Interviewer: What kind of surface does the binder cover?

Designer: It covers a helix, neighbouring strands and loops on a DUF6894 domain-containing protein from Rhizobiaceae, where hydrophobic side chains lie among acidic ones. All structures and outcomes here are computed, not measured.

Interviewer: The target sequence is: MPHFYFNLVDHEGFSGGEEAYAFPDVATALVEAEIVLAEMALDGLPQGPLGRLEVEVLDEARVCVGKVSLELRRQIFP

The starting minibinder, 72 residues long, is: MRLFYSSRRPSSERAWALAQIRAQYKARRLGLNRLRLVEIRGRRYRVAESGDFLVIAYRTKSSVYIRAYRRN

Folding the sequences together gives this model.
Amino acid sequence: MPHFYFNLVDHEGFSGGEEAYAFPDVATALVEAEIVLAEMALDGLPQGPLGRLEVEVLDEARVCVGKVSLELRRQIFP
Amino acid sequence: MRLFYSSRRPSSERAWALAQIRAQYKARRLGLNRLRLVEIRGRRYRVAESGDFLVIAYRTKSSVYIRAYRRN
Repeated sequence: MPHFYFNLVDHEGFSGGEEAYAFPDVATALVEAEIVLAEMALDGLPQGPLGRLEVEVLDEARVCVGKVSLELRRQIFP
Repeated sequence: MRLFYSSRRPSSERAWALAQIRAQYKARRLGLNRLRLVEIRGRRYRVAESGDFLVIAYRTKSSVYIRAYRRN
């Protein structure tokens, strides 16, 4: 069963997981990353100029094989 | 310290993998450093703390927890 690393990324940088975990495939790992990203947004909207929050999925060689992101845009019209 | 945030999911390797990311985000939102691995009596915890806050993530047989505490 393939193993994947997960990185948290926002405008202040990234925090990488130091351990890989088993998932059946990349698609399954990405679905789980999407779920946790939604949960993180509920815990607090991303801060900073762009309001962007991202989870990267890396394979056992630490090559990025997918990523999911949320972006908050706020606009006040005149 | 007082508990002000708690998240629980059924225990699994997947739940544990993703809980660590969610807990890291919670810690960052509170201005804490990166979670560090701490092992106490065979149980692994991901922990970040300051004088004002503590965030932990840990796994039991039945559950994966993320908890945050604040100074009284």

Each variant is compared with the reference, the best design so far. What happens with the swap R34S?

Designer: Binder Arg34, in a loop, rests against target Ser15 and hydrogen-bonds to the backbone of target Gly16. The variant scores far below the reference and is dropped. No reliable bound arrangement emerges, so I can only infer that serine is too short to reach that target strand.

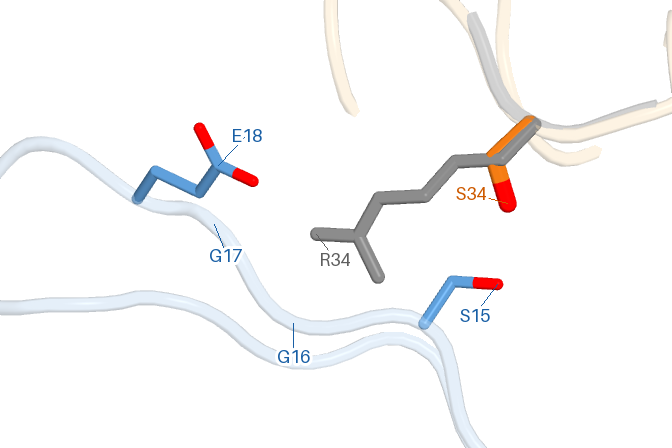
R34S is overlaid on the earlier design's pose, with the old side chain gray, the new one orange, and target Ser15, Gly16, Gly17 and Glu18 blue. In every panel, a dashed line is a polar contact in that particular model; the text counts only contacts that most of the models share.

Interviewer: What about L18M, in the binder's first helix?

Designer: Leu18 touches target Phe6, Phe23, Glu32 and Val36. The swap is predicted to improve binding, and this variant becomes the reference. Methionine keeps those partners except Phe23. Its flexible, unbranched chain may fit the site more comfortably, though the contacts alone don't explain the gain.

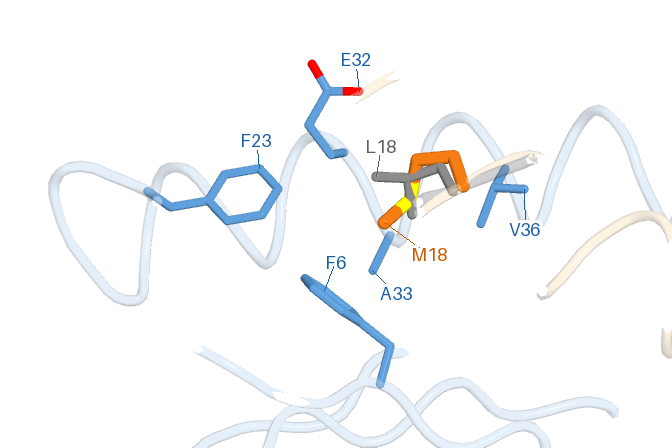
L18M is shown with target Phe6, Phe23, Glu32 and Val36.

Interviewer: How does Y5I fare?

Designer: Tyr5, on the binder's first strand, lies against target Asp43 and hydrogen-bonds to it. Isoleucine is predicted to be harmful, so tyrosine stays. The new residue makes no lasting target contact. Binder Lys26 now meets Asp43, but apparently cannot make up for tyrosine's reach and hydroxyl group.

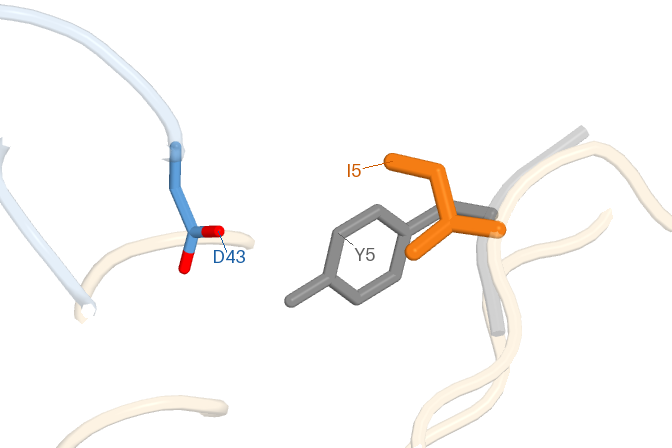
Y5I is shown beside target Asp43.

Interviewer: And Q24M?

Designer: Gln24, in the binder's first helix, sits against target Leu8 and Ser15. Methionine is computed to be strongly unfavorable and is discarded. The binder can't be placed with confidence, leaving no new contacts to interpret. Perhaps a polar amide suits the surroundings of Ser15 better than a hydrophobic chain does.

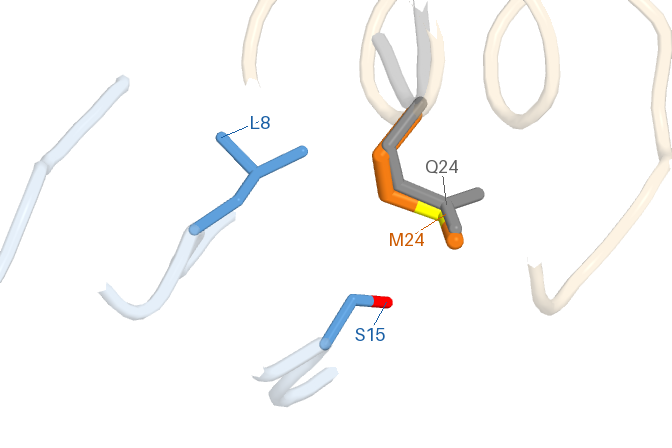
Q24M appears with target Leu8 and Ser15.

Interviewer: What does W16F do?

Designer: Trp16, in the same helix, leans on target Tyr21. The variant scores below the reference, so tryptophan remains. Phenylalanine only grazes Tyr21, and binder Arg46 loses a salt bridge to target Glu18, although binder Ile21, Tyr25 and Arg28 gain contacts. The larger tryptophan ring probably covers Tyr21 better.

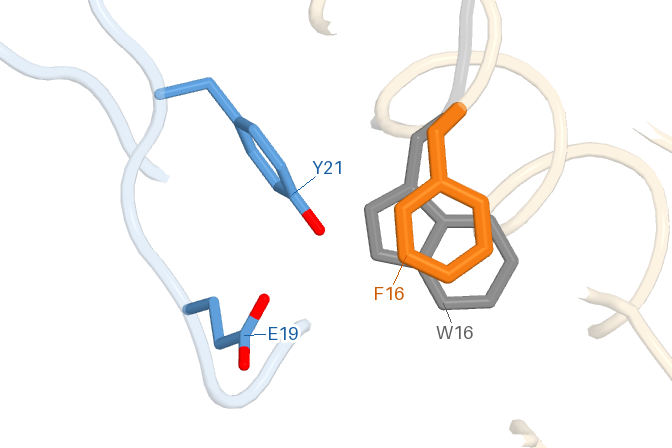
W16F is drawn with target Glu19 and Tyr21.

Interviewer: What comes of R14P?

Designer: Binder Arg14, early in that helix, touches target Phe23. Proline is predicted to be harmless, but brings no clear gain and isn't adopted. It also touches Phe23, suggesting that this contact needs no positive charge. Proline is generally easier to accommodate near the start of a helix than in its middle.

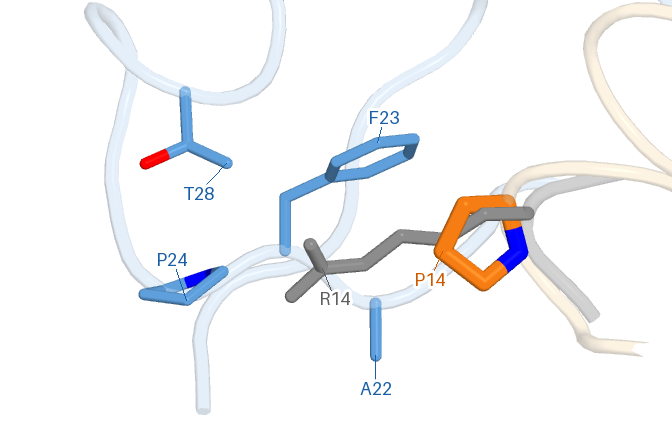
R14P is shown with target Ala22, Phe23, Pro24 and Thr28.

Interviewer: How about Q20S?

Designer: Gln20, on the binder's helix, hydrogen-bonds to target Tyr21. Serine is predicted to impair binding and isn't kept. It hardly reaches Tyr21, and is probably too short to preserve the bond. Binder Arg46 picks up a hydrogen bond to Tyr21 and a salt bridge to target Glu19, apparently without making up the loss.

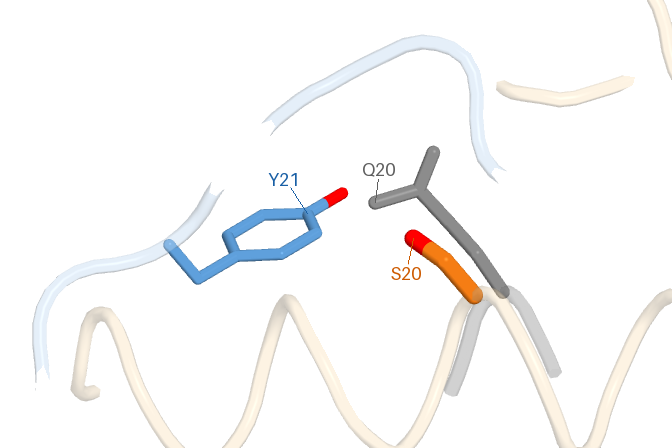
Q20S appears beside target Tyr21.

Interviewer: And I21V?

Designer: Ile21, the next residue along the binder's helix, contacts target Phe6 and Met40. Valine is predicted to be advantageous, so the reference now carries L18M+I21V. It keeps the Met40 contact and gives up Phe6. Being one carbon smaller, it may let the helix settle with less crowding, though the contacts don't establish that.

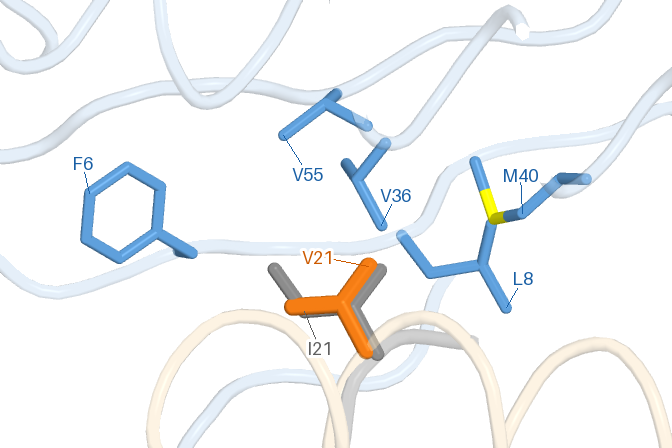
I21V is shown among target Phe6, Leu8, Val36, Met40 and Val55.

Interviewer: What happens with K26L?

Designer: Binder Lys26, farther along the helix, only brushes target Asp43. The variant scores far below the reference and is set aside. Leucine makes glancing contact with target Leu45, and binder Arg34 meets target Glu18. Meanwhile, binder Gln24 loses target Leu8 and Ser15, and binder Arg28 no longer rests against target Asp10. Removing a positive charge near an acidic surface may shift the helix, which would explain effects so far beyond the swapped residue.

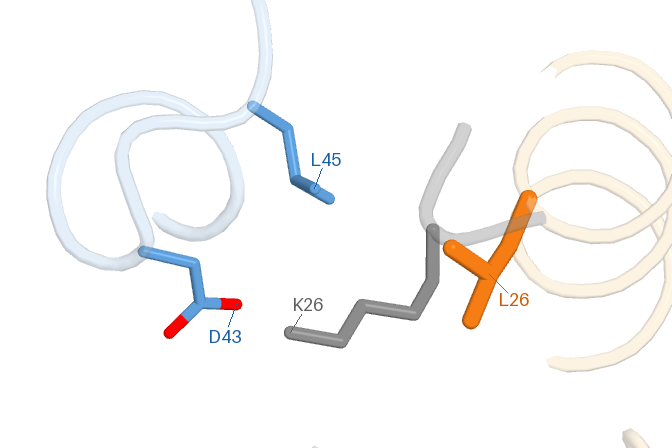
K26L is drawn with target Asp43 and Leu45.

Interviewer: Where does Q20M land?

Designer: The reference still has the hydrogen bond from binder Gln20 to target Tyr21. Methionine is computed to be unfavorable, and glutamine stays. It scarcely touches Tyr21, and contacts rearrange elsewhere, including loss of the salt bridge from binder Arg46 to target Glu18. Serine offers polarity without length and methionine length without polarity, so this position probably needs both.

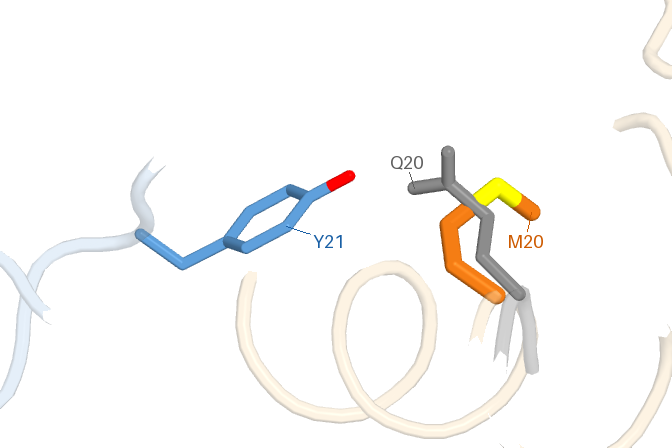
Q20M is shown next to target Tyr21.

Interviewer: What about R22K?

Designer: Arg22, in the binder's helix, lies against target Glu39 and Met40 and forms salt bridges with Glu39 and Asp43. Lysine is predicted to be severely damaging and is rejected. It touches target Val36 and keeps the Glu39 bridge, but loses Met40 and Asp43. Arginine's broad guanidinium group can probably span the acids in a way that lysine's amine cannot, despite their equal charge.

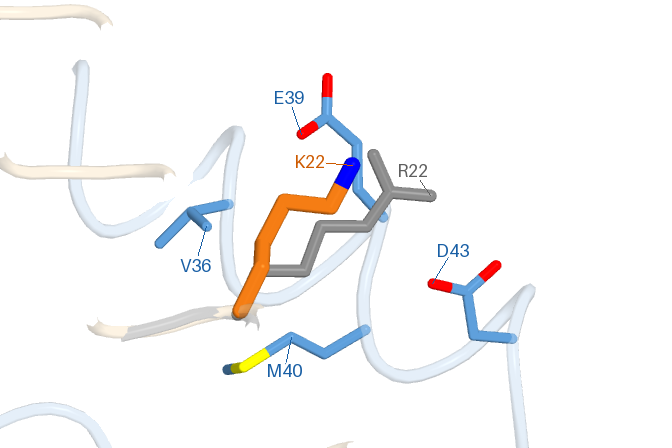
R22K appears with target Val36, Glu39, Met40 and Asp43.

Interviewer: And the same exchange elsewhere, R44K?

Designer: Arg44, on the binder's third strand, forms a salt bridge with target Glu19. The variant scores about level with the reference, which stays unchanged. Lysine makes the same bridge, so a positive charge with enough reach seems sufficient here.

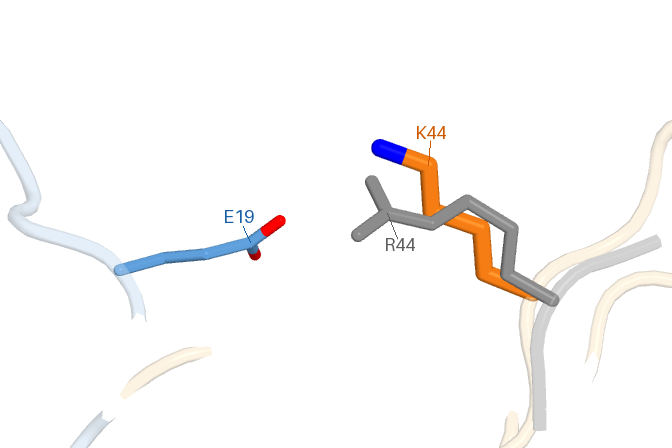
R44K is drawn beside target Glu19.

Interviewer: How does R14P fare now that the binder has Val21?

Designer: Binder Arg14 still rests on target Phe23. The swap is again predicted to be tolerated, with no clear gain, and isn't carried forward. Proline keeps that contact, while binder Glu13 settles against target Tyr21. Again, a nonpolar surface seems to be enough for Phe23.

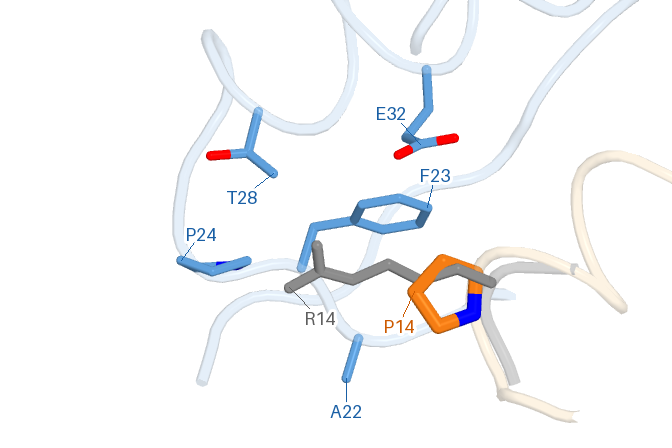
R14P appears with target Phe23, Pro24, Thr28 and Glu32.

Interviewer: What does E13D do?

Designer: In the reference, Glu13 sits early in the binder's helix and only skims target Tyr21. Aspartate is computed to be neutral, so the reference stands. Its contact is just as faint, which suggests that side-chain length matters little at this edge of the interface.

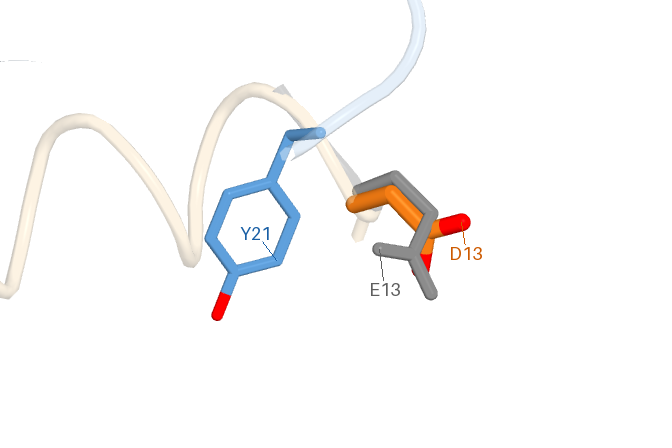
E13D is shown near target Tyr21.

Interviewer: And A17Y?

Designer: Ala17, on the binder's helix, sits against target Tyr21. Tyrosine is predicted to impair binding greatly, and alanine is retained. The modelled binder has no dependable position on the target. A plausible reason is that a space suited to a methyl group cannot hold an aromatic ring.

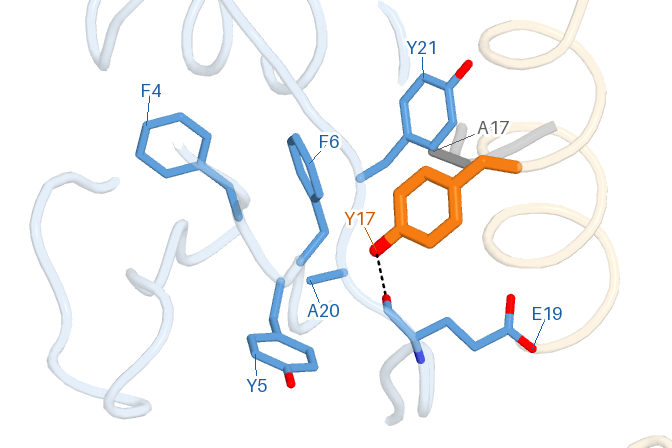
A17Y is drawn with target residues including Phe4, Phe6, Glu19 and Tyr21.

Interviewer: What comes of R34K?

Designer: Arg34, in the binder's loop, hydrogen-bonds to the backbone of target Gly16. Lysine is predicted to be harmless, though not enough of a change to replace the reference. It preserves that bond and adds a salt bridge to target Glu18. Taken with the serine variant, this suggests that the position needs a long, positively charged hydrogen-bond donor.

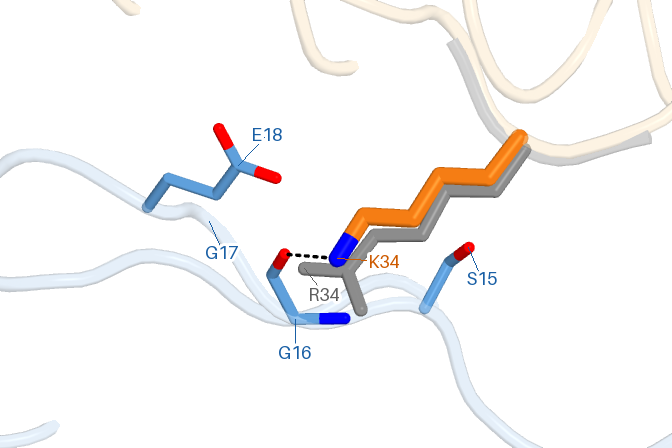
R34K is shown with target Ser15, Gly16, Gly17 and Glu18.

Interviewer: How about R22H?

Designer: Binder Arg22 bridges target Glu39 and Asp43 while touching Met40. This variant scores below the reference, so arginine stays. Histidine contacts target Val36, Glu39 and Met40 and hydrogen-bonds to Asp43, but forms no salt bridge. Binder Tyr25 and Lys26 now engage Asp43, while binder Tyr5 loses its hold on it and Tyr25 stops resting on target Gly44. Neither histidine nor lysine reproduces arginine's salt bridges to both acids, which probably explains why both fall short.

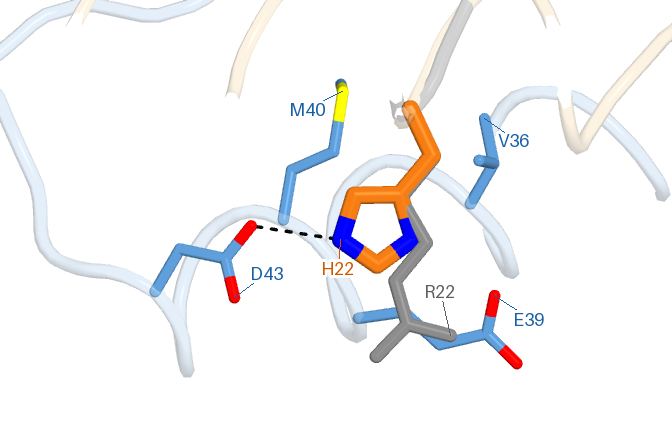
R22H is drawn with target Val36, Glu39, Met40 and Asp43.

Interviewer: Which design is best overall?

Designer: The L18M+I21V variant scores far above the start, and its interface is predicted with confidence. Its sequence is: MRLFYSSRRPSSERAWAMAQVRAQYKARRLGLNRLRLVEIRGRRYRVAESGDFLVIAYRTKSSVYIRAYRRN

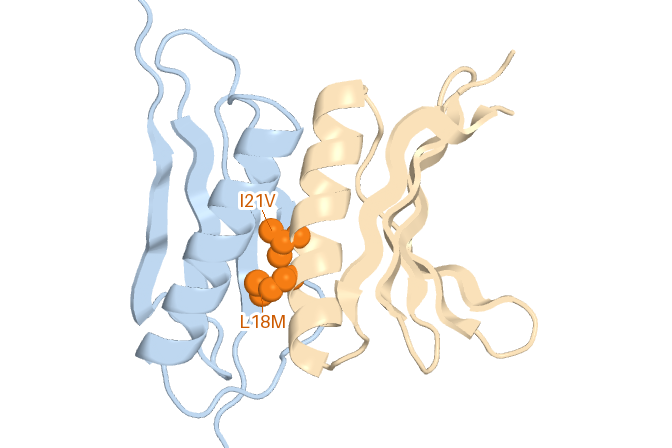
The whole final complex shows the target in pale blue and the binder in pale orange, with the L18M+I21V side chains as orange spheres.

Interviewer: So what does this target want from a binder?

Designer: The predictions favor a helix with a hydrophobic face of well-matched size. Binder Met18 meets target Phe6, Glu32 and Val36, binder Val21 meets target Met40, and binder Tyr25, never itself swapped, covers target Leu8, Met40, Gly44 and Leu53. Around target Tyr21, they favor the binder's large Trp16 ring, small Ala17 and long, polar Gln20. Binder Gln24 is preferred to methionine beside target Leu8 and Ser15.

For the acidic patch at target Glu39 and Asp43, they favor binder Arg22, supported by Tyr5 and Lys26. Either arginine or lysine serves at binder positions 34 and 44, and positions 13 and 14 tolerate aspartate and proline, respectively. The predictions argue against bulk at position 17, against shortening side chains that reach for hydrogen bonds, and against trading the polar or charged groups at positions 20, 24 and 26 for hydrophobic ones, even where their direct contact looks slight.